# Side-chain changes in an antibody Fv against a fungal cyclotransferase

An aspartate in a surface loop, with an asparagine on either side and an arginine and a proline just beyond, marks this site on glutathione-specific gamma-glutamylcyclotransferase from Agaricomycetes.

Target sequence: MGYTVFGYGSLIFKPPPHVISQTPGFLKGYVRRFAQESHDHRGTEEHPGRVVTLIHKKEWDSFSSKDAFPDEDVVWGIAYTIDPAYESEVRDYLDYREKDGYTLETIDIYGIVDGKEEVIIPNASPFSLHMCYVGRNDNPSFVGSEPLDDLAHRIYTSVGPSGPNKEYLYRLADAVRELSPSSHDSHLFVLEVSNFVSDLWTTS

Starting Fv, heavy and light chains: VH: QVQLVQSGAEVKKPGASVKVSCKAFGYKFTRYTIHWVRQAPGQGLEWVGWINPKNDLKRYAQKFQGRVTMTRDTSISTAYMELSRLRSDDTAVYYCARADPKPGLAFDSWGQGTMVTVSS VL: DIQMTQSPSSVSASVGDRVTIACQASQYIDKYLNWYQQRPGKAPQLLIYKASKLHSGVPSRFSGSGSGTDFTLTINSLQPEDFATYYCQQYNDDPYTFGGGTKLEIK

In silico complex, binder last:
């Protein structure tokens, strides 16, 4: 049985081990949002940061009252195909790395083929599963939508053992931008701009 | 020791409301979600919804939308479930349970249950 | 909603027997399934989480297996205190649905 995992957050710039191929693509019917607290990597218990999570659009609609982009439901990322000989090892690694608060789901991965959106990696075949770690809204670290200015400020001011939260934001934005000429994420890029403006203001 | 202690049994008429309390002991109340589950006499378990005590986020099963309200008071480590416009088929034991984010969002501690009887 | 089908609905067995309870999901849920034991007049108690992981303090005679849609709870060497109703619960997607239960009666 083959194994393909879709990365939409730090997996884009920190791939799993034993990748034998990778394909940029996107999900439909999901949102990627800085809606999860980070108490131990990009913030502290006293001043938690924010990291991205992936949520079904239908679930997000219950928590999206402060979302600046409520109609967007496309998430660009990268599908990693794992060496079959190491499938079990990589699953254990990802389960540990993602920790509790996510569910592993089968997903269709879309691409742009001759200017049209098409499924390029269907959710399953007789010989492979195409999986994604989807965030849970009942996770204690889930915070839902926040006003854009408040969220940008939280990211800008949070620092944890893994470094500044804005460094995570910048790495993710760069990684998403590099996936395809067609890649897009209004939520991510407006936060990036807001933090860049704050950096220019603070360091000038 | 983790413990969830619920309010006592209630008898109500159809159309009334009931508010069940669930007081938490032995852990940091804001670190875990509280779920509500009910069990009609002789029947199985039915999930009602959850509340996150830290930020007051909540989600209800579709069946209860518009009739259930979950709240909490963090100063006394207490969660509440209120069910309005009661019907006879709301007669059940109502449980609160703590969901452990590690391991696996399992309901690792349950209250003793609150019997709510709705009779005309 | 994900429907959870338990079988059998009841079973009678003797102390020392091996008992197997099945649970089937209406759609793929990977390993996101828990097992609970409910003794008469008591709240449910967690036995197994994430399909196969034994909760702290649960005797090793209990085990869980399965993934995807088909799951099994096994009790090896049944004891008198195992008289109870057993529920599976999926937590892949809300509503977090339970199976109909399996009542275990000791002969």
């Amino acid at each position: 049985m083959g194994y393909t995992v879709f990365g939409y957050g730090s997996l884009i710039f920190k791939p799993p081990p034993h990748v034998i191929s990778q394909t940029p693509g996107f999900l439909k019917g999901y949102v990627r949002r800085f809606a999860q607290e980070s108490h131990d990597h990009r913030g502290t218990e006293e001043h938690p940061g924010r990291v991205v999570t992936l949520i079904h659009k239908k679930e997000w609609d219950s928590f999206s009252s402060k979302d600046a982009f409520p109609d967007e439901d496309v998430v660009w990322g990268i599908a990693y195909t794992i060496d079959p000989a190491y499938e079990s090892e990589v699953r254990d690694y990802l389960d540990y790395r993602e920790k509790d608060g996510y569910t592993l789901e089968t997903i269709d991965i879309y691409g742009i083929v001759d200017g049209k959106e098409e499924v390029i990696i269907p959710n399953a075949s007789p010989f492979s599963l195409h999986m994604c770690y989807v965030g849970r809204n009942d996770n204690p670290s889930f915070v839902g939508s926040e006003p854009l200015d408040d969220l940008a400020h939280r990211i800008y001011t949070s620092v944890g053992p893994s470094g500044p939260n804005k460094e995570y934001l910048y790495r993710l934005a760069d990684a998403v931008r590099e996936l395809s000429p067609s890649s897009h994420d209004s939520h991510l890029f407006v936060l990036e701009v807001s933090n860049f403006v704050s950096d220019l203001w603070t360091t000038s | 020791q983790v413990q969830l202690v619920q309010s006592g049994a209630e008898v109500k008429k159809p159309g009334a409301s009931v508010k069940v309390s669930c007081k938490a002991f032995g852990y940091k109340f804001t670190r875990y979600t509280i779920h509500w589950v009910r069990q009609a006499p002789g029947q199985g378990l039915e999930w009602v919804g959850w509340i996150n005590p830290k930020n007051d986020l909540k989600r209800y099963a579709q069946k209860f939308q518009g009739r259930v309200t979950m709240t909490r008071d963090t100063s006394i480590s207490t969660a509440y479930m209120e069910l309005s416009r009661l019907r006879s088929d709301d007669t059940a034991v109502y449980y609160c349970a703590r969901a452990d984010p590690k391991p696996g969002l399992a309901f690792d501690s349950w209250g003793q249950g609150t019997m709510v009887t709705v009779s005309s | 909603d994900i429907q959870m089908t338990q079988s059998p609905s009841s079973v009678s067995a003797s102390v020392g027997d091996r008992v197997t309870i099945a649970c089937q999901a209406s759609q793929y849920i990977d390993k996101y399934l828990n097992w609970y034991q409910q003794r008469p007049g008591k709240a449910p108690q967690l036995l197994i989480y994430k399909a196969s992981k034994l909760h702290s303090g649960v005797p090793s005679r209990f085990s869980g297996s399965g993934s995807g849609t088909d799951f099994t709870l096994t009790i090896n060497s049944l004891q008198p205190e195992d008289f109870a109703t057993y529920y599976c619960q999926q937590y892949n997607d809300d509503p977090y649905t339970f199976g109909g239960g399996t009542k275990l009666e000791i002969k």

That aspartate is target D138. Binder residues are labelled heavy or light and numbered sequentially along each chain, not by an antibody scheme. Every structure and outcome here is computed, with nothing measured in a lab. Each mutant is compared with its parent, the best design so far.

## Heavy K54Y

The bottom line on heavy K54Y is far poorer predicted binding. The parent's lysine forms a salt bridge with target E37, which a neutral tyrosine cannot make. Losing that charge pair is a plausible cause, though the mutant cannot be placed reliably on the target. The lysine stays.

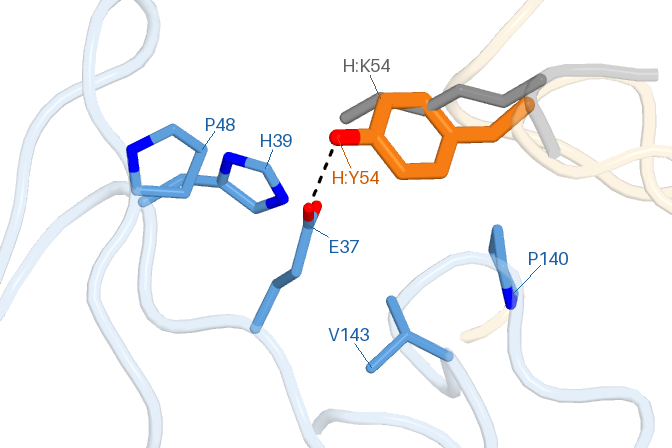
Heavy K54Y, with the old side chain in gray, the new one in orange, and target E37, H39, P48, P140 and V143 in blue. Here and below, any dashes link polar atoms that lie close in one sampled model; only those that persist from model to model count as bonds in the text.

## Heavy P101V

The change heavy P101V leaves predicted binding about the same. Valine rests against target P140, as proline does. Elsewhere, heavy L105 gains contact with target D138 and light K50 pairs with target D100, while heavy R59 loses its hydrogen bond to target S62. The parent is kept.

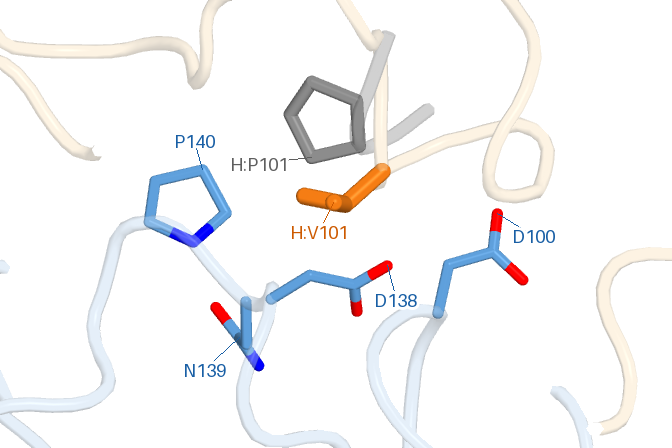
Heavy P101V beside target D100, D138, N139 and P140.

## Heavy W50L

The heavy W50L mutant is predicted to bind far more weakly than the parent. Tryptophan lies against target F63, N137 and D138, a span that leucine is probably too small to cover. No dependable model of the complex emerges, and the change is dropped.

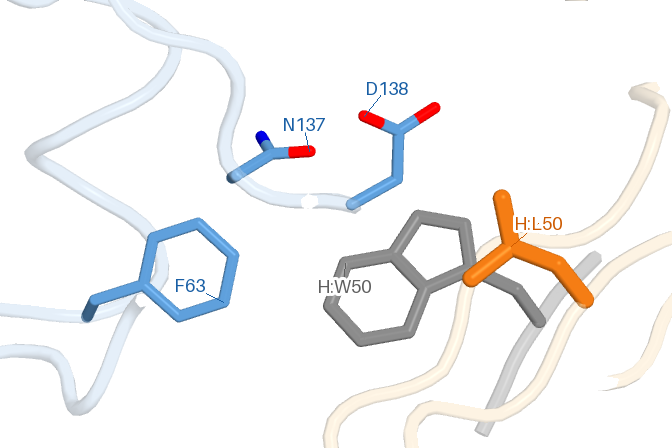
Heavy W50L with target F63, N137 and D138.

## Heavy W50H, heavy N52Y and light Y91R

The mutant combining heavy W50H, heavy N52Y and light Y91R is classed as strongly reducing predicted affinity. In the parent, heavy W50 supplies broad packing, heavy N52 hydrogen-bonds to the backbone of target P140, and the backbone of light Y91 bonds to target R136. The mutant's placement is uncertain, and no single change can be blamed. None is kept.

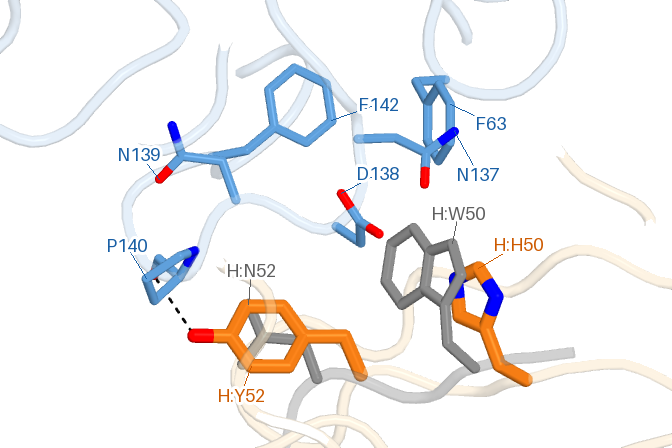
Heavy N52Y and W50H among target F63, N137, D138, P140 and F142.

## Light Y32N

For light Y32N, the verdict is improved predicted binding. Tyrosine sits against target T103 and L104 and hydrogen-bonds to the latter's backbone, whereas asparagine only grazes target T103. These local losses do not explain the gain. Light D93 is no longer close to target E59, however, so relief of repulsion between the two acids may contribute. This mutant becomes the parent.

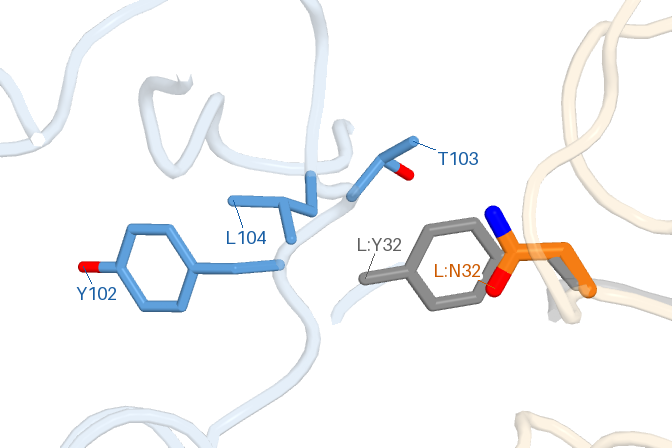
Light Y32N beside target Y102, T103 and L104.

## Heavy W50H, N52F and R59K

Three changes are made, heavy W50H, N52F and R59K, and predicted binding declines steeply. In this parent, heavy W50 meets target N137 and D138, heavy N52 bonds to the backbone of target P140, and heavy R59 leans on target F63 and N137. The mutant yields no trustworthy arrangement. Like the earlier triple mutant, it shrinks the tryptophan and puts a ring in place of the asparagine, which casts suspicion on that pair without separating their effects. The parent stands.

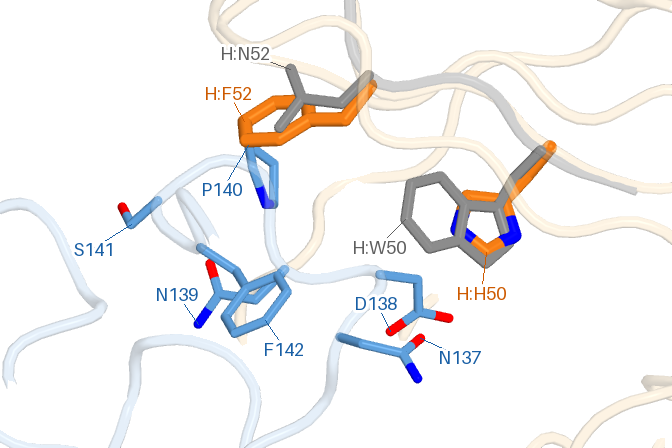
Heavy W50H and N52F, overlaid on the parent's pose, with target N137 through F142.

## Light Y96K

The light Y96K mutant is about level with the parent in predicted binding. Tyrosine hydrogen-bonds to target R136 and D138 and presses against the aspartate. Lysine makes a salt bridge with that aspartate but brings positive charge near the arginine.

The backbones of heavy G104 and light N92 also gain hydrogen bonds to target D100 and R136, respectively, while light D94 comes near the similarly charged target D138. Attractions and repulsions may cancel, and the tyrosine stays.

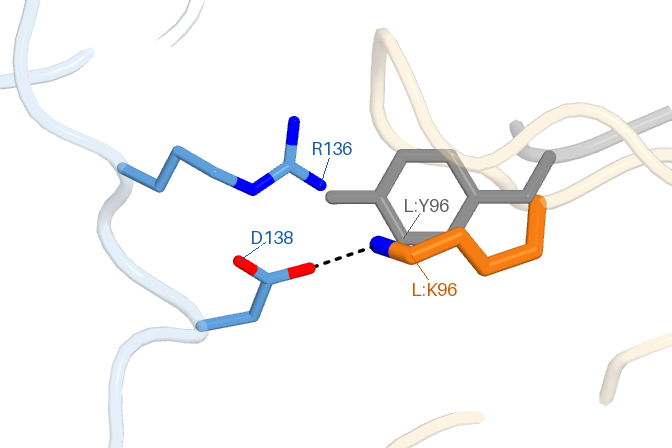
Light Y96K with target R136 and D138.

## Light D94Q

Light D94Q is classed as strongly affinity-enhancing in the prediction. The aspartate has no consistent partner, while glutamine hydrogen-bonds to target N137. Heavy T33 also settles against target D138, and light Y91 against target R136. A longer, neutral amide probably suits this spot because it reaches the loop without bringing negative charge toward target D138. The change is carried forward.

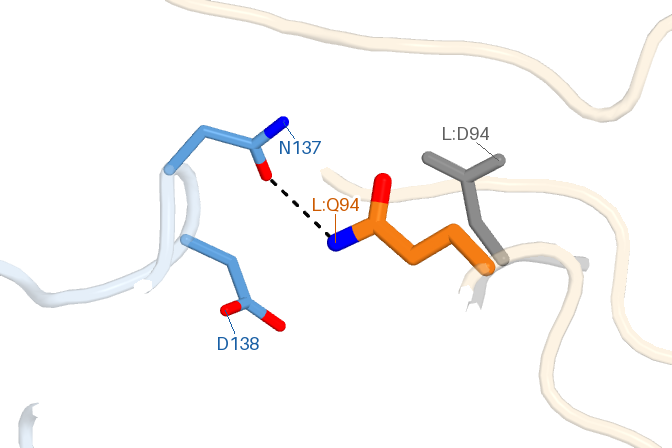
Light D94Q beside target N137 and D138.

## Heavy P101V on the updated parent

The bottom line on heavy P101V in this background is essentially unaffected predicted binding. Both residues again contact target P140, suggesting that either compact, nonpolar side chain is adequate. Proline is retained.

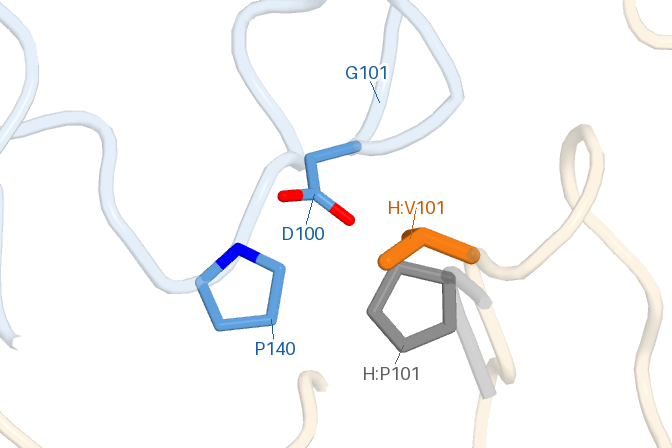
Heavy P101V near target D100, G101 and P140.

## Light Y91N

With the change light Y91N, predicted binding improves. The ring's packing against target R136 goes, but the binder's backbone hydrogen bond to that arginine survives. Heavy T33 gains a hydrogen bond to the backbone of target D138, so the smaller side chain may let the loop seat more favorably. This mutant is the new parent.

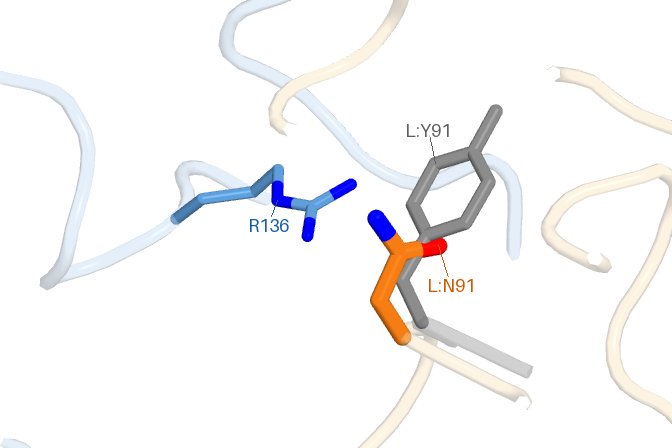
Light Y91N with target R136.

## Light N32Y

The light N32Y mutant is predicted to bind about as well as the parent. Asparagine only brushes target T103 and R136. Tyrosine recovers its packing against target T103 and L104 and its bond to the latter's backbone, to no evident benefit. This time no repulsion appears between light D93 and target E59, which fits an earlier gain that is indirect and dependent on background. Asparagine stays.

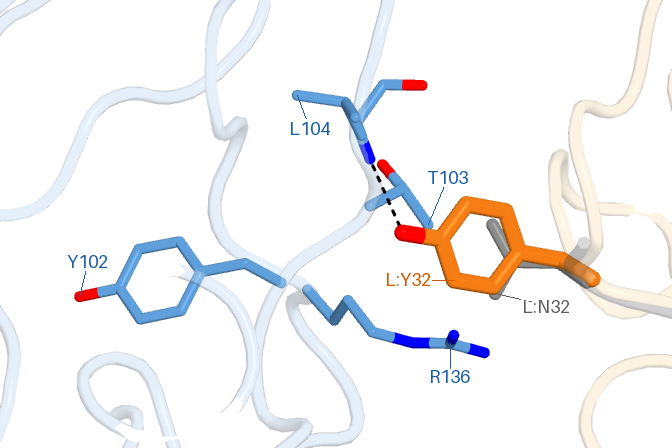
Light N32Y among target Y102, T103, L104 and R136.

## Light Q94N

Light Q94N is computed to be affinity-reducing. Glutamine's hydrogen bond to target N137 gives way to a glancing contact. Asparagine has the same amide on a chain one carbon shorter, so reach appears to matter as well as neutrality. Light K31 is no longer near the positive target R91, but any relief is insufficient. Glutamine is kept.

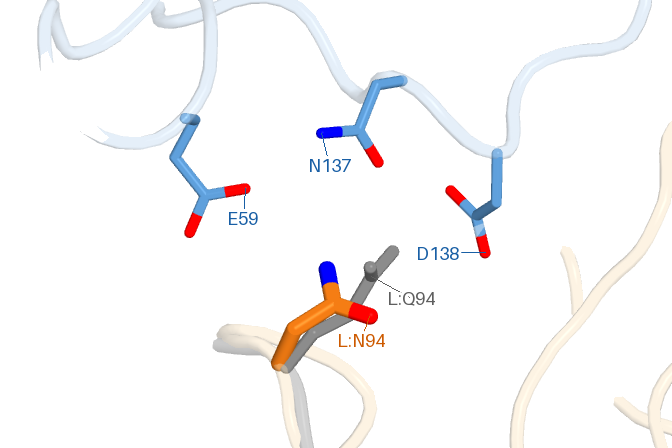
Light Q94N with target E59, N137 and D138.

## Light Y28L

For light Y28L, the verdict is little difference in predicted binding. The parent's tyrosine lies against target L129 and M131, while leucine makes no lasting contact. That packing seems to contribute little, and the parent is unchanged.

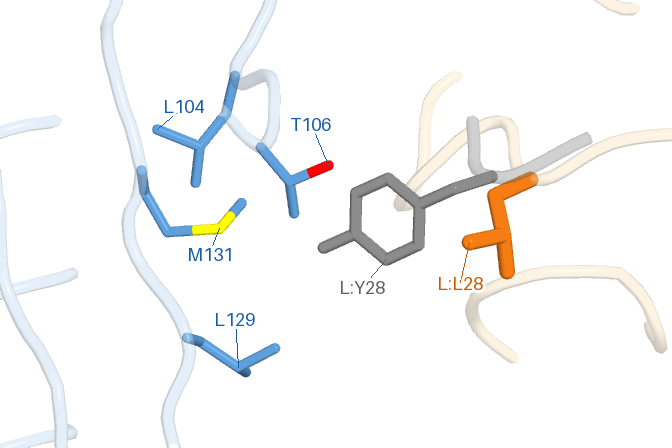
Light Y28L near target L104, T106, L129 and M131.

## Heavy T33I, heavy R59L and light N92Y

Heavy T33I, heavy R59L and light N92Y are made together, and predicted binding improves. Heavy I33 gives up threonine's bond to the backbone of target D138, keeps the packing against target D138 and P140, and adds target N139. Heavy L59 sits against target F63, where arginine only skims target E59, F63 and N137. Light Y92 turns a faint contact with target T103 into packing against target T103 and E105, plus a hydrogen bond to the backbone of target L104.

Fuller packing plausibly outweighs two side effects: light D93 returns near target E59, and heavy L105 loses contact with target D138. No change can be credited alone, and all three are kept.

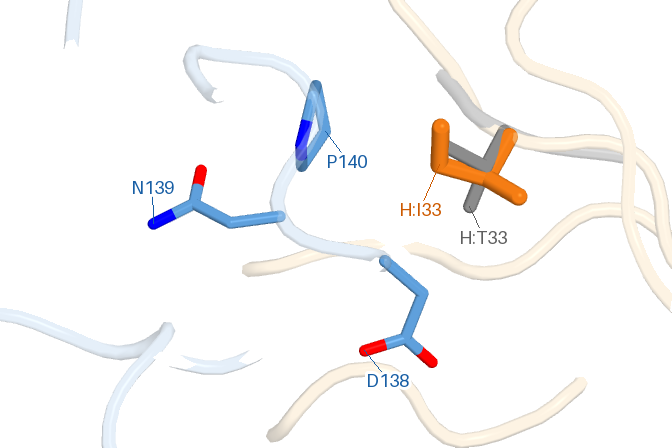
Heavy T33I beside target D138, N139 and P140.

## The resulting design

The best design carries heavy T33I and R59L with light Y32N, Y91N, N92Y and D94Q. Its interface is modelled with confidence, and its predicted binding is far better than that of the starting Fv.

Sequence: VH: QVQLVQSGAEVKKPGASVKVSCKAFGYKFTRYIIHWVRQAPGQGLEWVGWINPKNDLKLYAQKFQGRVTMTRDTSISTAYMELSRLRSDDTAVYYCARADPKPGLAFDSWGQGTMVTVSS VL: DIQMTQSPSSVSASVGDRVTIACQASQYIDKNLNWYQQRPGKAPQLLIYKASKLHSGVPSRFSGSGSGTDFTLTINSLQPEDFATYYCQQNYDQPYTFGGGTKLEIK

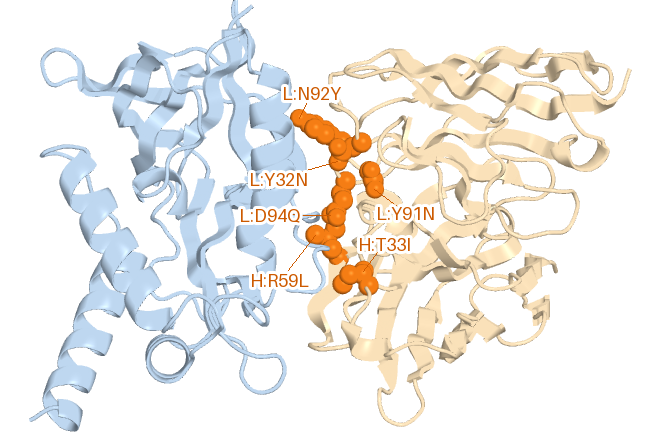
The whole complex, with the target in pale blue, the binder in pale orange, and side chains that differ from the start as orange spheres.

## What this target wants

The predictions favor a binder that surrounds the target loop from R136 to V143. The clearest preferences are a broad aromatic at heavy 50, a positive side chain at heavy 54 facing target E37, and a neutral amide at light 94 long enough to reach target N137. At light 91, where the backbone makes the hydrogen bond, asparagine is preferred to tyrosine.

Branched nonpolar residues at heavy 33 and 59 with tyrosine at light 92 are favored as a set. Heavy N52 is worth keeping for its bond to the target backbone, although it is tested only in combinations. Heavy 101 tolerates valine, light 28 leucine and light 96 lysine, while the preference at light 32 depends on background.

The predictions argue against shrinking heavy W50, trading heavy K54 for tyrosine, and putting a shorter amide or an aspartate at light 94. More tentatively, they discourage placing acids beside target E59 and D138.